# Substitutions in a nanobody against a Treponema DUF5104 protein

The target was a DUF5104 domain-containing protein from an unclassified Treponema, possibly just one domain of it.

Target sequence: MKKLFYVVVYGMILFTEGWGWPLIFQDMKHIEKKKAEALLLAIKNKDKISFKKHFIPHIEHFSSHYDEDVDHLFERFQIQTYEVIDVMVYESALYQDGEGIVQWNVSMLIATDIGELRLMFVDVRKDYRHKENVGIRGLFLLEERKADEIDFDDFDLSTLPYGVYVESIK

The site combined a strand surface bearing M88, Y90, S107 and R118, a helix carrying A147 and D148, and a loop in which F152 and F155 lay among aspartates. Hydrophobic residues near the N-terminus also took part. The binder was a 116-residue nanobody, numbered sequentially rather than by an antibody scheme.

Starting design: QVQLQESGGGLVQAGGSLRLSCVASGRITDNWISVWFRQAPGKERKFVAAIFLGVTSYAESVKGRFTISRDNAKNTVHLQMNSLKPEDTAVYYCHSKHFWLGREYWGKGTQVTVSS

Predicted complex (target, then binder):
């Protein structure tokens, strides 16, 4: 599998000379922030149907415990107020024989009435083989204070499992 | 808790070279965005170079003269500075940010002075 990706160094102090983020980068942050707000609203309203609509079609074929894991997420995180504070996003693409998937890799800090949460997900933007295969394929929600327990040293998206995770990827 | 410490600064004549090092007290890996900034007296802090997932980026003013690199085994980020000019005189700061966790750390800076 050949990985073709491009990296935009994010943050005013972290990118090349000049100020301003590339216009596309600002769109990516805005799009994913709005998606996160929709997910958080669904969690607040205990609306699992709206939450699940953000995922790729047939995700239960790739994650056998998907429905149970969503139930656990909703039981664990009962929020009333939330604010998305910090958004990190970058794009990666996997190509083989002119086909591939473009996805956005997202991490956010969320301030809530139950404390700070870390929301991480992989959002499939385009699948050239299966055009309907668009949406979140993997989502991880945990307390920010526990995020150091998760080893994300290898940021290879091929190792991020499909489904919903609370506390642990396994 | 990660701490960053720069070293390798000093006084050098124009045309000379220096190698800066930024050592982290904890593990840093390719999932960290590492950046060198510099700040000349009375000026705003400016981007110099960055490395993330093996990809590098440079300010136009240093491209071809400076090289950023990472040694994951030693938790160290380097800035090799060649063909130094008086305009490169500044305090150089190391910065690192974990992509997934969003946590970021700054070093205290190291002075580089290039005399003509």
């Amino acid at each position: 599998m050949k990985k073709l990706f491009y990296v935009v160094v994010y943050g005013m102090i972290l990118f090349t000379e000049g100020w301003g983020w590339p216009l596309i980068f600002q769109d990516m942050k805005h799009i994913e922030k709005k998606k996160a707000e929709a997910l958080l609203l669904a969690i607040k309203n205990k609306d699992k149907i709206s939450f699940k609509k953000h995922f790729i079609p047939h995700i239960e074929h790739f994650s056998s415990h998907y429905d149970e894991d969503v139930d656990h997420l909703f039981e664990r995180f009962q929020i009333q107020t939330y604010e998305v504070i910090d958004v990190m996003v970058y794009e990666s693409a996997l190509y083989q024989d002119g086909e591939g998937i473009v996805q956005w890799n997202v991490s956010m800090l969320i301030a809530t009435d139950i404390g700070e949460l870390r929301l991480m997900f992989v959002d499939v933007r385009k699948d050239y083989r299966h055009k309907e295969n668009v949406g979140i394929r993997g989502l991880f929600l945990l307390e920010e204070r526990k995020a150091d327990e998760i080893d994300f040293d290898d940021f290879d998206l091929s190792t991020l499992p499909y489904g919903v995770y609370v506390e642990s990827i396994k | 808790q990660v701490q960053l410490q720069e070293s390798g600064g000093g006084l050098v004549q124009a045309g000379g070279s220096l190698r800066l090092s930024c050592v982290a007290s904890g593990r840093i890996t390719d999932n960290w965005i590492s950046v060198w900034f510099r700040q000349a007296p009375g000026k705003e802090r400016k981007f110099v170079a960055a490395i993330f997932l093996g990809v590098t980026s440079y300010a136009e003013s240093v491209k071809g003269r400076f090289t950023i690199s990472r040694d994951n085994a030693k938790n160290t980020v380097h800035l090799q500075m060649n063909s130094l000019k008086p305009e490169d005189t500044a305090v150089y700061y190391c910065h690192s940010k974990h992509f997934w966790l969003g946590r970021e750390y700054w070093g205290k800076g190291t002075q580089v002075t290039v005399s003509s």

All structures and binding effects here were computed, not measured, so however plausible, they remain predictions.

## W100M, L101Y and G102Y

The verdict on the W100M/L101Y/G102Y variant was detrimental to predicted binding. In the starting CDR3, W100 had packed against the target's M120, F152 and F155 and made a backbone hydrogen bond to S107. L101 had touched target A147, with a backbone hydrogen bond to R118, while G102 only grazed D86 and R118. The variant could not be placed reliably, but removing a broad ring while adding bulk beside it may have spoiled the loop's fit.

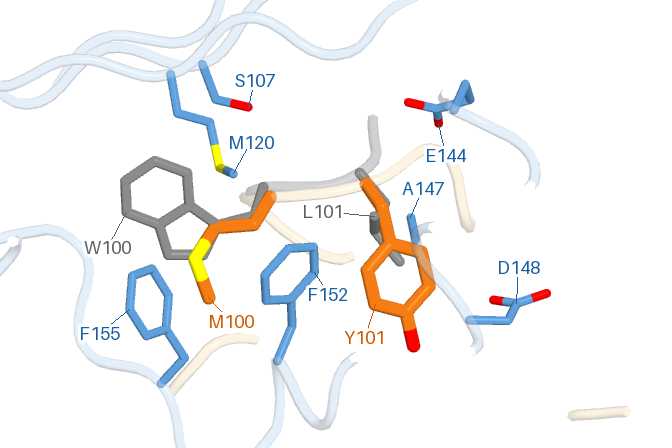
W100M and L101Y near target S107, M120, A147, F152 and F155, with old side chains gray, new ones orange and target residues blue. Throughout, dashed lines are the polar contacts of just the one model drawn; only those that persist from model to model count as bonds in the text.

## R27N, F99L and G102W

Taken together, R27N, F99L and G102W were predicted to bind less tightly than the running best, still the starting design. R27 in CDR1 had formed a salt bridge with target D153, and F99 in CDR3 had lain against M88, V89 and Y90. Asparagine lacks the charge and leucine the flat ring, while tryptophan demands far more room than glycine. With no dependable pose, these costs could not be separated.

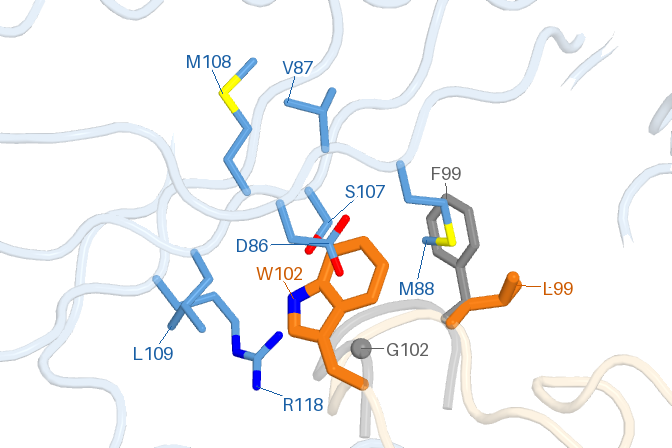
F99L and G102W near target D86, M88, S107 and R118.

## A50I and W100R

A50I with W100R seemed to diminish predicted affinity. A50 in CDR2 had only brushed target L14. Arginine at position 100 would bring a charge to the nonpolar patch of target M120, F152 and F155, a likely penalty, although the binding mode was unresolved and isoleucine could also have contributed.

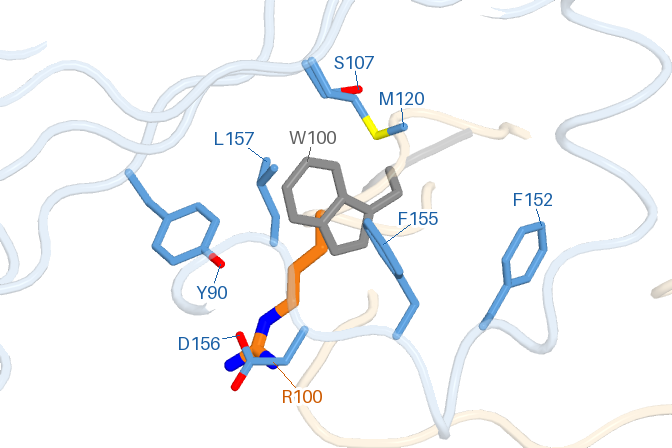
W100R among target S107, M120, F152, F155 and L157.

## N31D, I33F and R103M

Set against the running best, the N31D/I33F/R103M variant was inferior in modelled binding. N31 in CDR1 had hydrogen-bonded to the backbone of target F152, D153 and F155, whereas I33 barely reached V9 and L14. R103 in CDR3 had paired with target D148. No clear pose emerged, but introducing an acid and removing a base probably both suited this acidic region poorly.

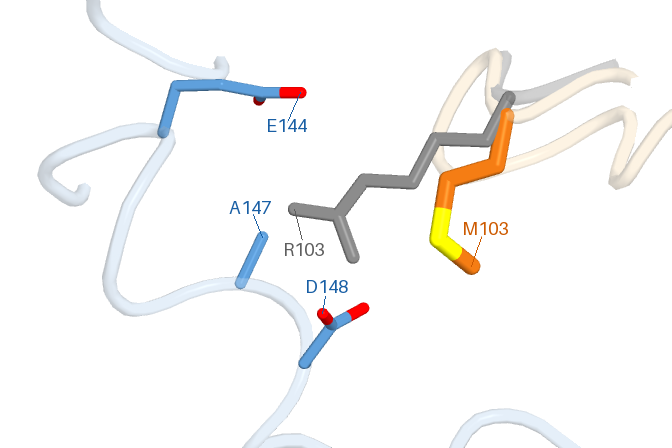
R103M, laid onto the earlier design's pose, near target E144, A147 and D148.

## T29L, F52L and G102D

The T29L/F52L/G102D variant was judged detrimental to computed affinity. T29 in CDR1 had rested on target D153, and F52 in CDR2 on V7 and Y90. The leucines removed a hydroxyl beside an acid and a ring beside a tyrosine, and the new aspartate risked repelling target D86. These remained inferences, since the complex was poorly defined.

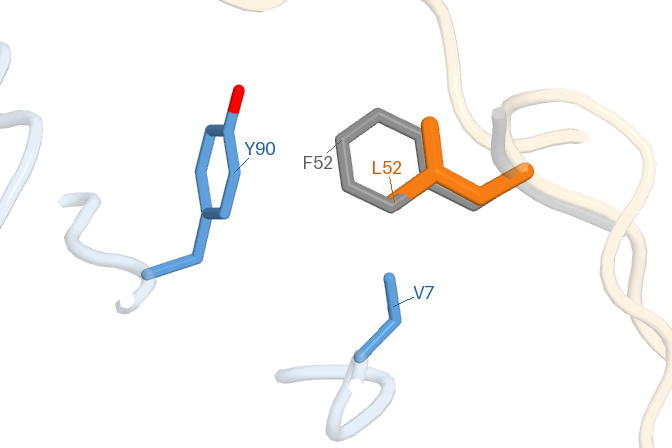
F52L, laid onto the earlier design's pose, beside target V7 and Y90.

## A59G and G102Y

The variant carrying A59G and G102Y was expected to bind less tightly than the running best. A59 in CDR2 had no lasting target contact, and G102 hardly any, so lost contacts did not explain the result. The variant found no convincing placement; a rigid ring at 102 or a looser backbone at 59 might have been responsible.

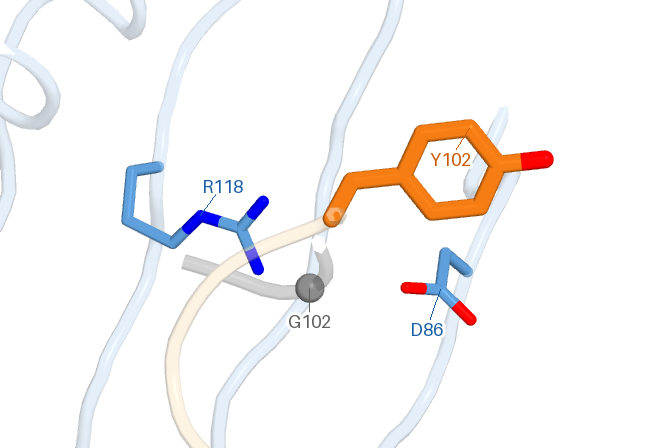
G102Y near target D86 and R118.

## T29S and K97E

T29S with K97E appeared to lower affinity in the prediction, and left the pose uncertain. T29 had packed against target D153, and serine keeps its hydroxyl. K97 in CDR3 had leaned on target M88, and glutamate reversed its charge near D86. Repulsion was the more obvious suspect, though the pairing did not isolate it.

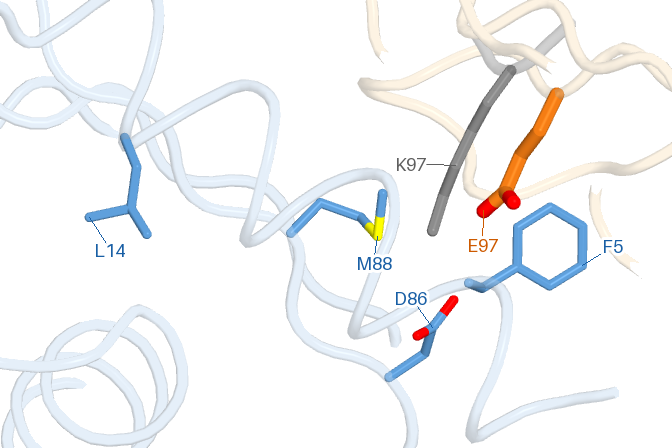
K97E with target F5, L14, D86 and M88.

## F52M and G102L

Compared with the running best, the F52M/G102L variant showed inferior predicted binding. Methionine gave up the ring that had met target V7 and Y90, and leucine put a branched side chain where glycine had skimmed D86 and R118. Without a trustworthy pose, either could have been at fault.

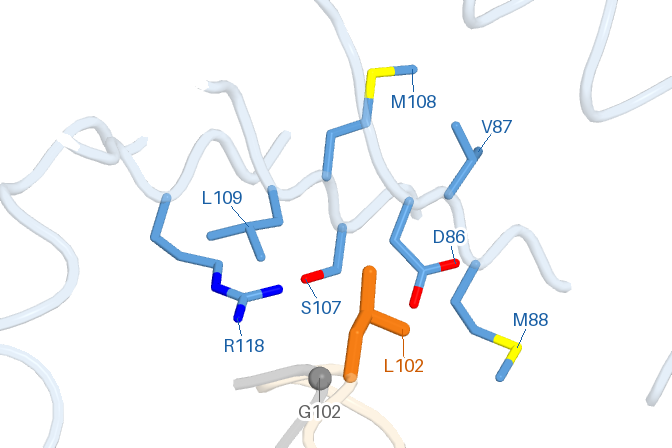
G102L near target D86, V87, M88, S107 and R118.

## I33V, F99L and L101H

For I33V, F99L and L101H, the computed verdict was detrimental. Valine trimmed a side chain that scarcely touched the target. Leucine again replaced the ring lying on target M88, V89 and Y90, and histidine made the contact with A147 more polar. Poorer nonpolar packing by CDR3 was a reasonable explanation, though no settled structure supported it.

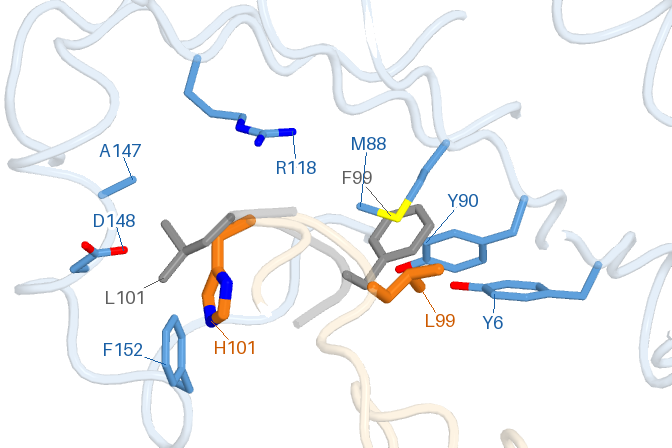
F99L and L101H with target M88, Y90, R118, A147 and F152.

## R27K, F99V and L101I

R27K, F99V and L101I together were predicted to loosen binding, and gave no reliable complex. Lysine kept the charge that had paired with target D153, and isoleucine the nonpolar character that had met A147. Valine, however, would cover much less of target M88, V89 and Y90. Every replacement of F99 had now accompanied a decline, always alongside other substitutions.

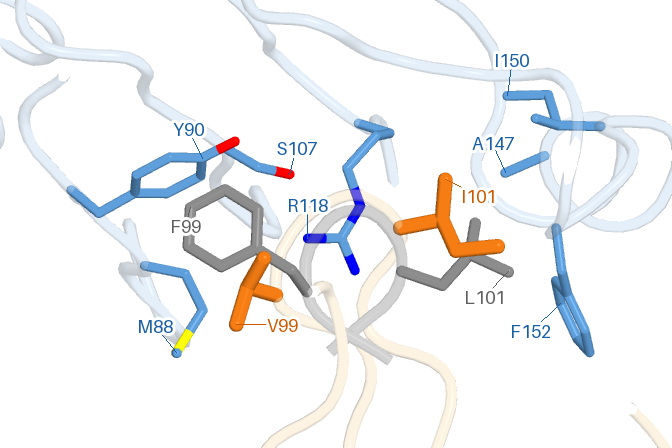
F99V and L101I with target M88, Y90, S107, A147 and F152.

## N31Y, H95V and L101Q

N31Y with H95V and L101Q seemed to reduce modelled affinity. Tyrosine displaced the compact amide that had suited the backbone of the target's acidic loop, and glutamine put a polar group where leucine had touched A147. H95 in CDR3 had made no persistent target contact. The pose was indeterminate, leaving the cause open.

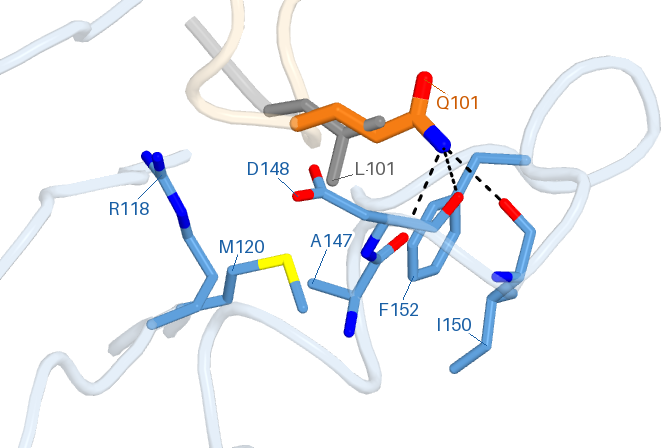
L101Q near target R118, M120, A147 and F152.

## V35L, A59M and G102D

Against the running best, the V35L/A59M/G102D variant was predicted to be the inferior binder. Neither V35 in CDR1 nor A59 had consistently touched the target, so any effect of theirs was probably indirect. Aspartate at 102 might again have been unwelcome near target D86, despite nearby R118, but no firm pose was available to show this.

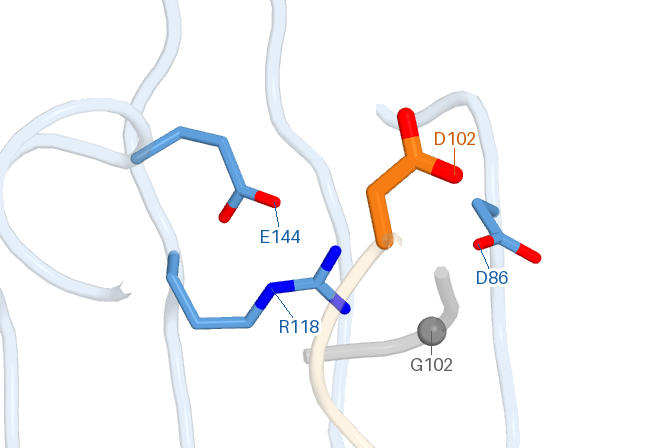
G102D with target D86, R118 and E144.

## F52Y and G102M

The F52Y/G102M variant was judged beneficial for predicted binding and became the running best. Where glycine had hardly touched the target, M102 packed against D86, V87, M88, S107, M108 and R118. Y52 kept the contact with target Y90 and exchanged V7 for V8. The pose shifted, bringing binder N31 against target D156, while W100 reached V106 and hydrogen-bonded to D156.

Unbranched, flexible methionine may have settled along the strands more easily than the rings, leucine or aspartate tried there. Its new packing made it the likelier contributor, although F52Y came with it.

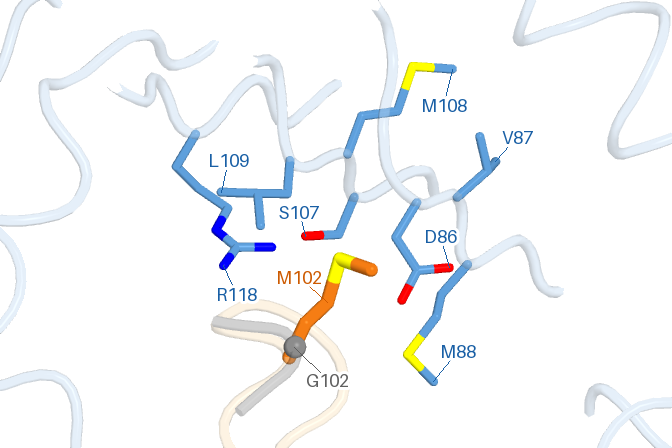
G102M against target D86, V87, M88, S107, M108 and R118.

## T29S, Y52F and W100Y

Taken together, T29S, Y52F and W100Y were predicted to bind far more tightly than the running best, and this variant replaced it, retaining M102. T29 had by then only grazed target D153 and D154, whereas S29 packed against D153 and hydrogen-bonded to it. The restored F52 held target Y90 without V8.

Y100 kept tryptophan's backbone hydrogen bond to target S107 and its packing on F155 and L157. It gave up N105, V106, M120 and D156, but gained packing on F152, a backbone hydrogen bond to R118 and a hydrogen bond to the backbone of L157. A smaller ring with a polar tip apparently suited this partly polar recess.

The pose moved again. Binder N31 bonded to the backbone of target F152, W32 bonded to D153, and H98 packed on F152. Meanwhile, R27 lost a salt bridge to target D154, N31 left D156 and F99 left N105. No single substitution could claim the gain.

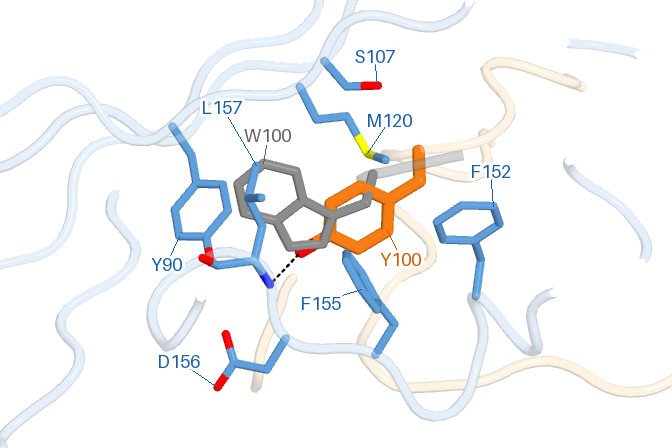
W100Y among target S107, M120, F152, F155, D156 and L157.

## S29T and L53N

S29T with L53N seemed to diminish predicted affinity severely, so neither was kept. T29 preserved serine's hydrogen bond and packing with target D153. In CDR2, however, L53 had packed against target Y90, and N53 held no stable contact. As the pose shifted, binder Y100 lost target F152, and R103 gained a salt bridge to E144. The lost nonpolar packing pointed toward L53N, without isolating it.

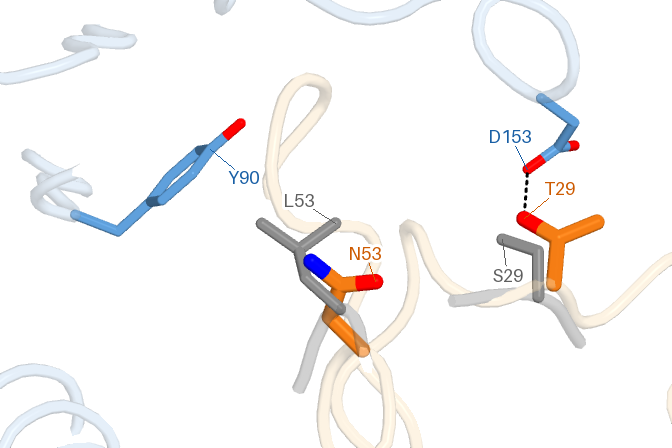
S29T and L53N with target D153 and Y90.

## The final design

The best design overall came from the T29S/Y52F/W100Y variant and differed from the start by T29S, W100Y and G102M. It had a confidently modelled interface and far better predicted binding than the starting design.

Final design: QVQLQESGGGLVQAGGSLRLSCVASGRISDNWISVWFRQAPGKERKFVAAIFLGVTSYAESVKGRFTISRDNAKNTVHLQMNSLKPEDTAVYYCHSKHFYLMREYWGKGTQVTVSS

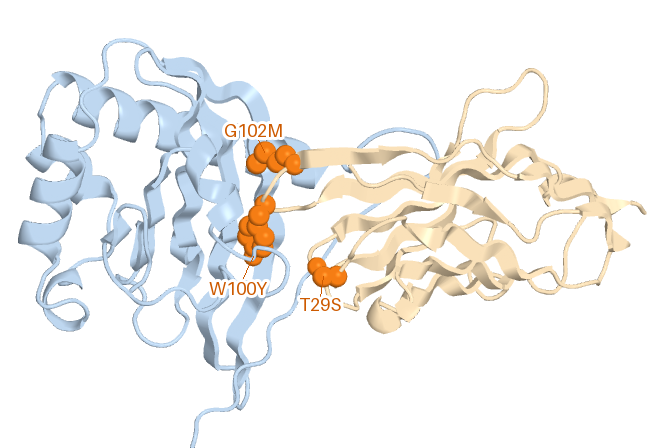
The final complex, with target pale blue, binder pale orange and side chains that differ from the start as orange spheres.

## What this target wants from a binder

The predictions favored a nonpolar CDR3 core: an aromatic F99 over target M88 to Y90, a hydrogen-bonding Y100 ring against F152, F155 and L157, L101 on F152, and a flexible M102 along the strands. Binder F52 and L53 covered target Y90, while I33, F37, F47 and W106 met target F15, W19 and W21.

Around that core, they favored charges and hydrogen-bond donors facing the target's acids. Binder R27, K97 and R103 paired with target D151, D86 and D148, respectively. S29, W32 and H98 bonded to target D153, and N31 to the neighboring backbone.

With the caveat that every substitution was tested in combination, the predictions argued against acids at binder positions 31, 97 and 102, losing the ring at 52, 99 or 100, polar replacements at 53 or 101, and rigid or branched bulk at 102.